Side-chain changes in a minibinder against a bacterial response regulator

The target, a bacterial response regulator transcription factor: MTPIIIIEDDEKIRNYLGALLAGSGEFNLNASFVNAEEAMEFFQCGLGDPVEIVLTDLQLPGMAGSEFISWLKPQRPDIQIMVLSAYDDADHVFKALQAGATGYVLKNTPSTKLVESIIDLRKGGSPMSSQIARKVVMAFQQQVPYVDAKESLSDRENEVLLWLSKGFSYQEIADKLFISIDTVRTHIRNTYEKLHVRNKKEALRKTGYR

The starting design, a 67-residue minibinder: MVKLYFVTLEEYERMDLESQLSQALRDLQYNYYMYRRNLRDRRRSRELRINIQAIKRMIREVLRRMQ

The two are predicted to dock like this:
Amino acid sequence: MTPIIIIEDDEKIRNYLGALLAGSGEFNLNASFVNAEEAMEFFQCGLGDPVEIVLTDLQLPGMAGSEFISWLKPQRPDIQIMVLSAYDDADHVFKALQAGATGYVLKNTPSTKLVESIIDLRKGGSPMSSQIARKVVMAFQQQVPYVDAKESLSDRENEVLLWLSKGFSYQEIADKLFISIDTVRTHIRNTYEKLHVRNKKEALRKTGYR
Amino acid sequence: MVKLYFVTLEEYERMDLESQLSQALRDLQYNYYMYRRNLRDRRRSRELRINIQAIKRMIREVLRRMQ
């Protein structure tokens, strides 16, 4: 059975999760803690060596759950960490994921879905609701500069497209670039795939080569 | 073409929608982690940004189909 620990300051929630894990027959609750500091001691003395999964709240007395995750994940990258939280806003979710959390579920998640999410986490997934997933995608959009159409293409792909915009045939382009016509076709295919377009007109419009 | 770290594209395409969402989110997180660690390598960070955009499109499509 998969070794798990829980970090949760609310006794009722901690007991509920323990019973849920025991009833599943899939997981072994190795320990539970009211705060991150106790969990850190557990790992520092070697008792955490067999642990494969951590379930943690972000809102903990003392050290925040995100700080604990940032401390644990670099030294134990093999451990999958799922956050159980009352909060679904983009800031909490993104901060947890940046810290190294693998999944993020709400505390109000029904028990059967919660067990399914922990199984998904064990299999290497990133469990979260579609509502939370939408916020994650938007948050990453703000943090990663957009790559426009020309920048997404290789230098050679841009050269081929430029000559196409000037009305040159595939063979003429092949001659100009000192490559085979089959190589030109490959560049064009790759260009259309990268730009998600079906024809030359769309590719030229999207890149601005018109 | 999107590059998935944890599964092949063929394996991904055979998954149900919930599994696709979970896996695409895992790959998004990994690519973002790698992007942040490679900010000074212009070629590698560009490749990671391109891949992150592709994965975001995959996630949006899965989310649309789940409605």

The binder's second and third helices lie across a largely nonpolar stretch of target helix carrying Ala133, Val137 and Phe140. Target loops flank it, around Gly124 to Met128 and Val144 to Val147. All structures and outcomes here come from computer prediction, and none is measured. Each trial modifies the template, meaning the best design so far.

Trial 1 is K56L, in the third helix, where binder Lys56 rests against target Val137. The change is predicted to be favorable for binding and enters the template. Leu56 keeps that contact and adds target Phe140 and Gln141. Leucine probably suits this greasy surface because it can cover it without burying a charge.

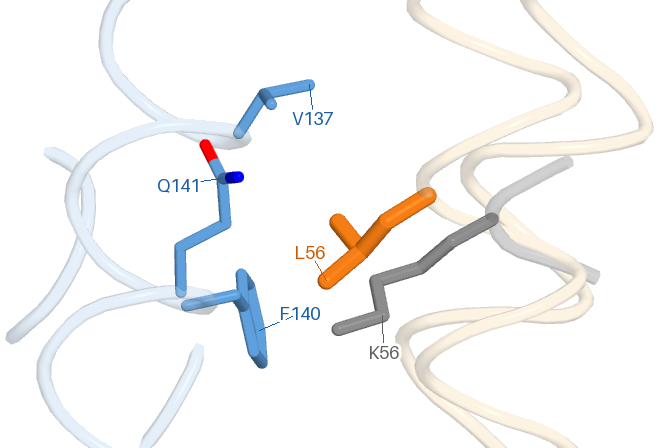
K56L beside target Val137, Phe140 and Gln141, with the old side chain gray, the new one orange and the target's residues blue. Dashes in these pictures mark polar contacts in a single prediction; some don't hold up in repeat predictions, and the text doesn't count them.

Trial 2 is R49M. Binder Arg49, in the third helix, lies along target Val144, Pro145 and Val147 and hydrogen bonds to the Pro145 backbone. Following the change, the modelled complex is about equally stable, so the template stays. Met49 touches the same residues without the hydrogen bond, suggesting that a long, flexible chain does much of the work here.

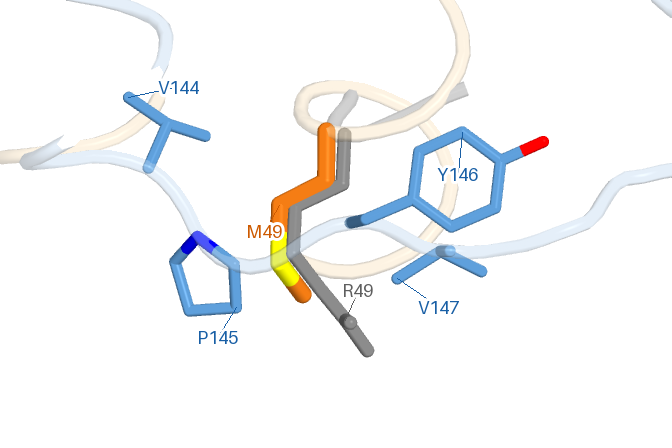
R49M beside target Val144, Pro145, Tyr146 and Val147.

Trial 3 is E18N+Y32F, both in the second helix. Binder Glu18 forms a salt bridge with target Lys113, while binder Tyr32 hydrogen bonds to target Gln98 and touches Phe140 and Val144. The pair seems not to matter for predicted binding and is not kept. Asn18 has no steady partner, and Phe32 retains the ring's contacts and adds target Phe94. Both polar links may be dispensable, or new contacts may offset their loss.

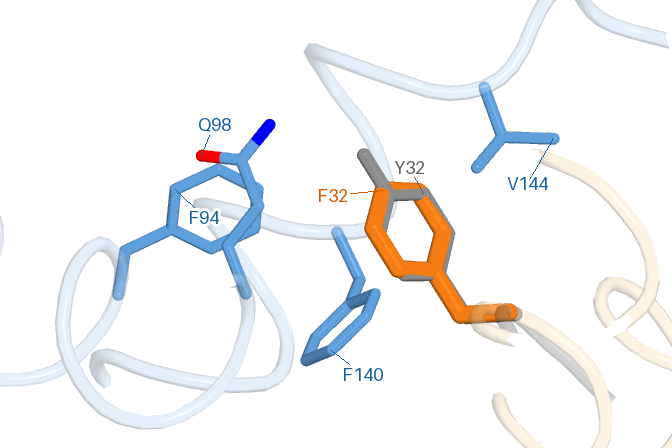
Y32F with target Phe94, Gln98, Phe140 and Val144.

Trial 4 is E10M, in the first helix, where binder Glu10 only grazes target Asn199. It makes for an essentially unchanged binder in the prediction, and the template stands. Met10 finds no lasting contact, so this position probably lies too far out to contribute.

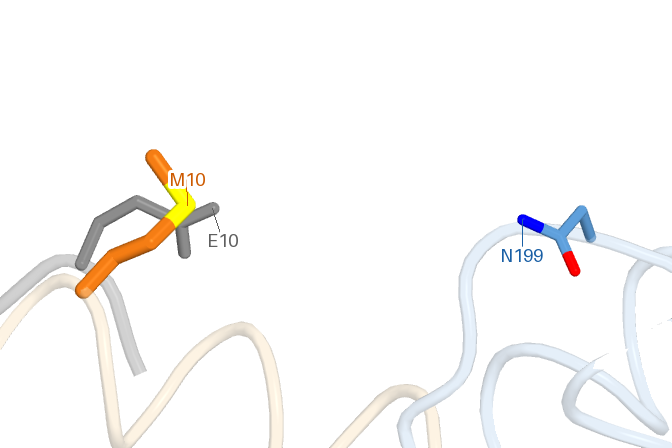
E10M near target Asn199.

Trial 5 is R36M, in the second helix, where binder Arg36 just brushes target Gln98. The computed binding outcome against the template is a wash, and Arg36 stays. Met36 is just as loosely engaged with that glutamine, which suggests that the charge matters little here.

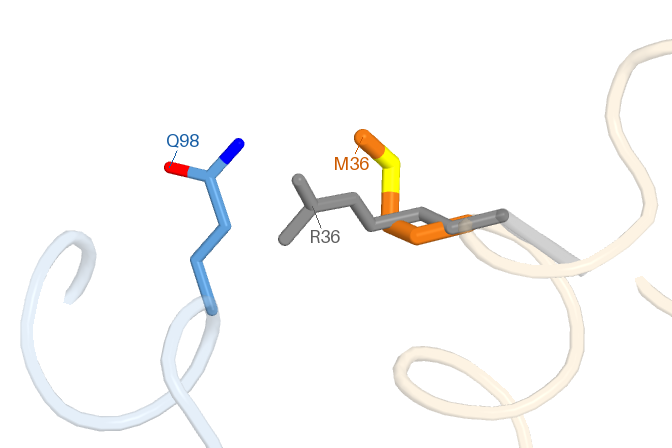
R36M near target Gln98.

Trial 6 is S22L. Binder Ser22, in the second helix, hydrogen bonds to target Asp120 and to the backbone of target Ser126, and the two serines also share a backbone-to-backbone bond. The variant's predicted binding is judged far worse than the template's, and it is dropped. Leu22 keeps the bond between backbones and touches target Asp120 and Pro127, but the side-chain hydrogen bonds are gone. The likely problem is a bulky hydrocarbon pressed against polar groups that a small hydroxyl used to satisfy.

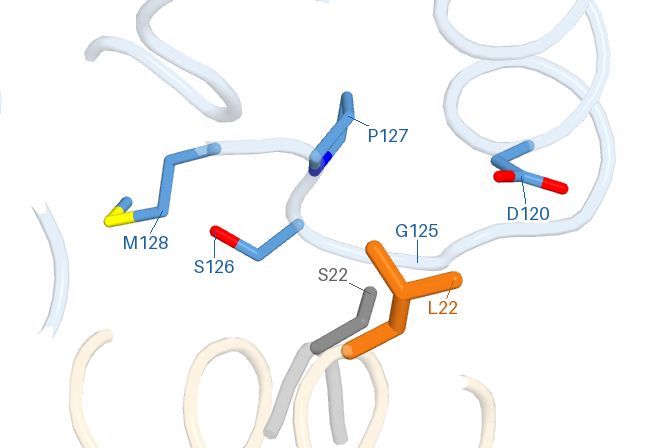
S22L with target Asp120 and the loop from Gly125 to Met128.

Trial 7 is Q53H. Binder Gln53, in the third helix, contacts target Tyr146 and Val147 and hydrogen bonds to the Val147 backbone. The change is computed to be favorable for binding and joins K56L in the template. His53 sits against target Gln141 and Tyr146 and bonds to the backbone of Val144 instead. Its ring may fit better where the target helix turns into loop, offering a flat surface and a hydrogen bond together.

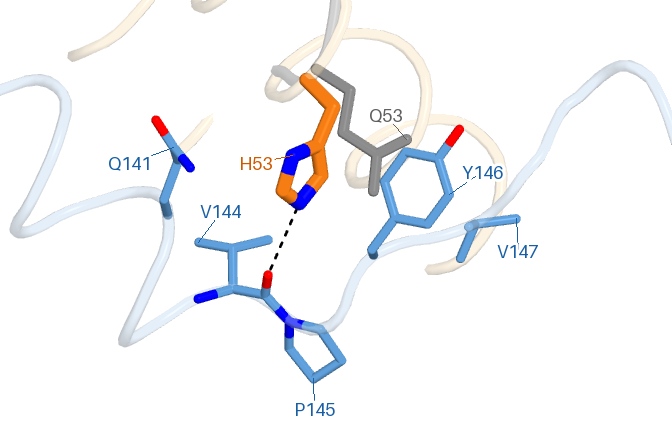
Q53H with target Gln141 and the loop from Val144 to Val147.

Trial 8 is L9W+L63Y. Binder Leu9, in the first helix, touches target Lys201, Glu202 and Arg205, and binder Leu63, in the third, touches target Ser130, Ala133 and Arg134. Following these changes, the complex is predicted to be much less stable, so both leucines stay. Trp9 makes no steady contact. Tyr63 leans on target Arg134 and bonds to its backbone, but leaves Ser130 and Ala133. Either ring could be too large for its place, and the trial cannot separate them.

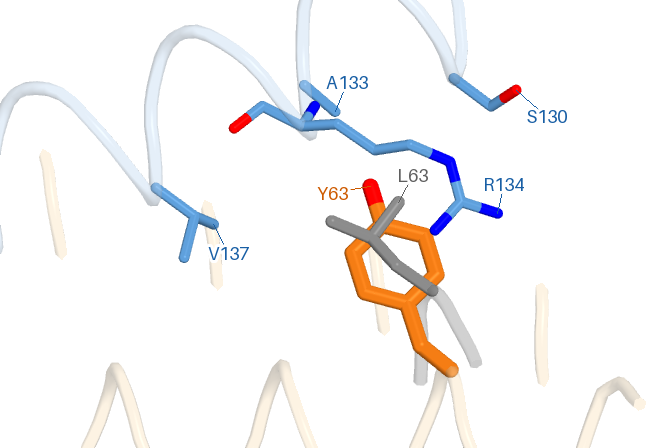
L63Y with target Ser130, Ala133, Arg134 and Val137.

Trial 9 is Q29L+I50R. Binder Gln29, in the second helix, touches target Thr102 and hydrogen bonds to its backbone and to Ser126. Binder Ile50, in the third, contacts target Val147, Ala149 and Lys206. The pair makes for a better predicted binder, and both changes enter the template. Leu29 nestles against target Leu97, Thr102 and Phe140, while Arg50 keeps only Val147. Binder Arg26 and Arg49 also gain hydrogen bonds to the target backbone. Added nonpolar packing at position 29 is a plausible cause, but neither change is tested alone.

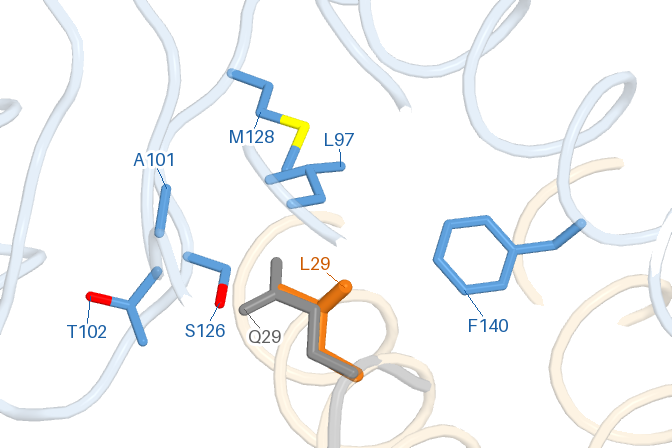
Q29L among target Leu97, Ala101, Thr102, Ser126, Met128 and Phe140.

Trial 10 is R36Y+R49F. Binder Arg36 still only skims target Gln98, whereas binder Arg49 lies on target Val144, Pro145 and Val147 and now bonds to the backbones of Pro145 and Tyr146. The predicted binding outcome is a large loss, and the template is retained. Tyr36 hardly reaches target Gln143. Phe49 touches the two valines but makes neither hydrogen bond, and binder His53 loses its bond to target Val144. A disturbed hold on this loop is the likely cause, though a share for R36Y cannot be excluded.

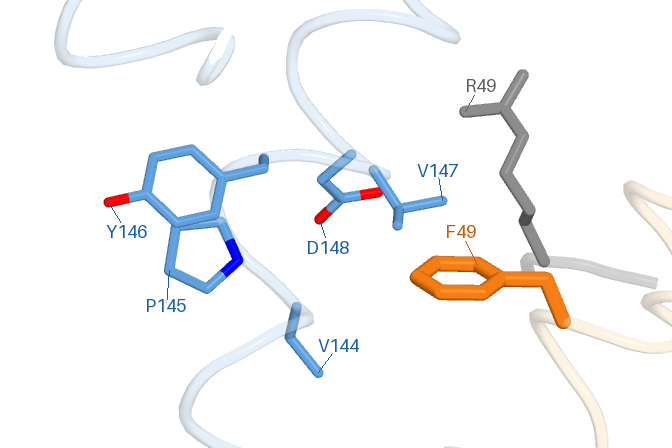
R49F beside the target stretch from Val144 to Asp148.

Trial 11 is L29I+H53N. Binder Leu29 contacts target Leu97, Thr102 and Phe140, and binder His53 now touches target Val144 and Tyr146 while bonding to the Val144 backbone. The variant's modelled binding is judged far worse, and it is set aside. Ile29 reaches only target Leu97, and Asn53 only Tyr146, with no hydrogen bond. Isoleucine branches closer to the backbone and asparagine is smaller than histidine, so either or both may fit poorly.

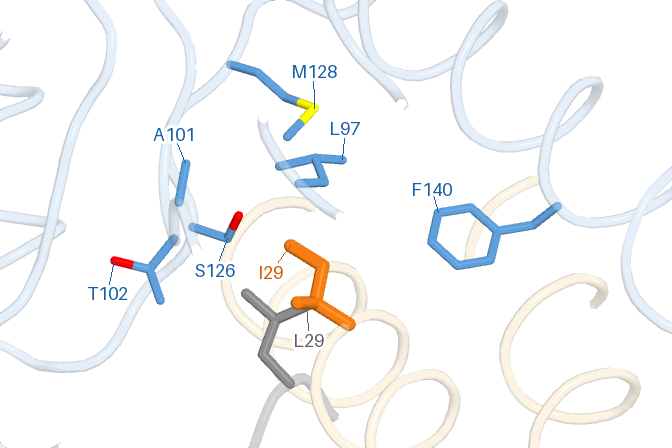
L29I among target Leu97, Ala101, Thr102, Ser126, Met128 and Phe140.

Trial 12 is R49W, replacing the binder arginine that runs along the target loop and bonds to the backbones of Pro145 and Tyr146. The change is predicted to be strongly unfavorable for binding and is not kept. Trp49 touches target Val144, Tyr146, Val147 and Asp148 and still bonds to Pro145, but the Tyr146 bond disappears, and binder Arg46 and Arg50 come off target Val147. Given that methionine is tolerated on an earlier template, a broad, rigid ring probably unsettles packing that a slender chain allows.

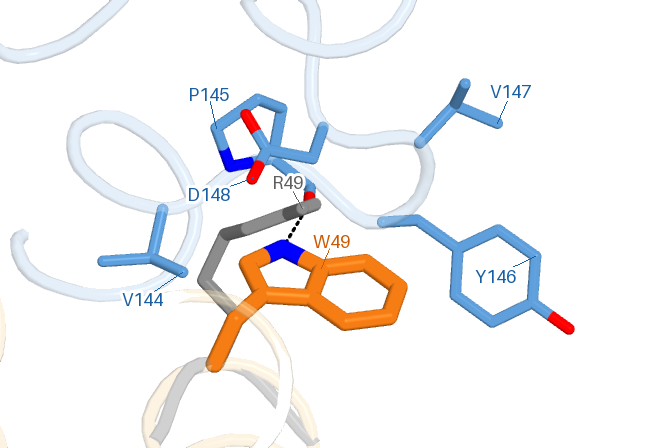
R49W beside target Val144 to Asp148, with the old binder laid onto the new pose.

Trial 13 is R26N. Binder Arg26, in the second helix, rests on target Gly124 and hydrogen bonds to its backbone. Following the change, the computed complex is less stable, so Arg26 remains. Asn26 keeps those interactions and adds contact with target Gly125 and a hydrogen bond to Ser126. Binder Arg50 does lose target Val147, but the local contacts do not explain the result.

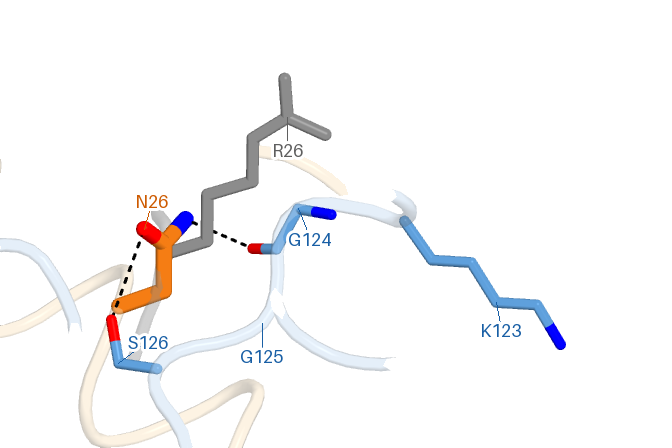
R26N with target Lys123, Gly124, Gly125 and Ser126.

Trial 14 is H53Q, restoring the starting residue where binder His53 contacts target Tyr146 and bonds to the Val144 backbone. It seems to hurt predicted binding, and histidine stays. Gln53 returns to target Tyr146 and Val147, bonding to the latter's backbone, and binder Arg49 loses its bond to Tyr146. This agrees with trial 7 and suggests that histidine suits the loop better in both backgrounds.

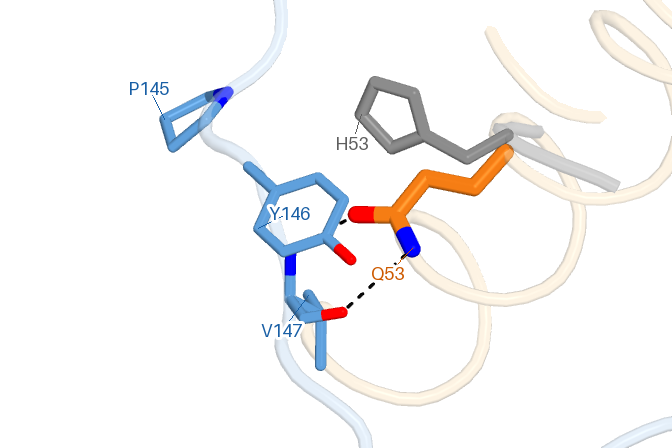
H53Q with target Pro145, Tyr146 and Val147, the old binder laid onto the new pose.

Trial 15 is I52V+H53V. Both binder residues, Ile52 and His53, touch target Val144, and the histidine also bonds to its backbone and meets Tyr146. The expected binding outcome against the template is a large loss, and neither change is kept. Val52 still reaches target Val144, but Val53 retains only Tyr146, and binder Arg49 and Arg60 lose their bonds to target Pro145 and Gln141, respectively. Valine's side chain cannot replace histidine's hydrogen bond, which may explain the loss, although I52V could contribute.

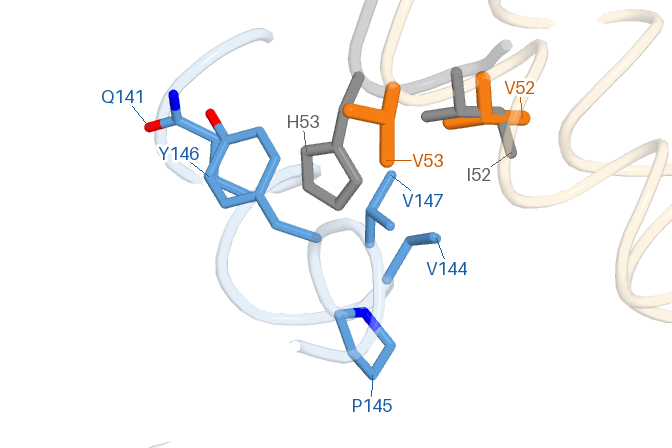
I52V+H53V with target Gln141 and the loop from Val144 to Val147.

The best design overall carries Q29L+I50R+Q53H+K56L. It has a confidently modelled interface and is predicted to bind far better than the start.

Its sequence: MVKLYFVTLEEYERMDLESQLSQALRDLLYNYYMYRRNLRDRRRSRELRRNIHAILRMIREVLRRMQ

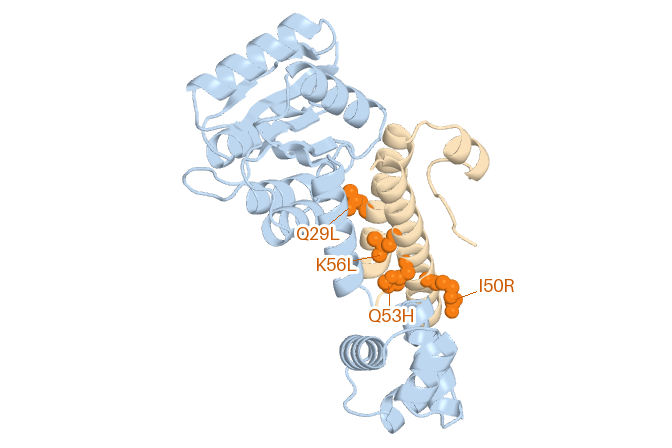
The whole final complex, with the target pale blue, the binder pale orange and the side chains that differ from the start as orange spheres.

The predictions favor a nonpolar center, with binder Leu56 on target Val137 and Phe140, and Leu29 on target Leu97 and Phe140, although the gain with Leu29 is seen only alongside Arg50. Binder Leu21, Leu25, Leu28, Tyr32, Ile52, Ile59 and Leu63 extend that surface. At the flanking loops, they favor side chains that hydrogen bond to the target backbone: the binder's small Ser22 and long Arg26 on one side, and its His53 and flexible Arg49 on the other.

Binder positions 10 and 36 appear to accept methionine, and E18N+Y32F is tolerated as a pair. The predictions argue against leucine at 22, asparagine at 26, aromatic bulk at 49 and giving up histidine at 53. They also disfavor isoleucine at 29 and large rings at 9 and 63, though that evidence comes only from paired changes.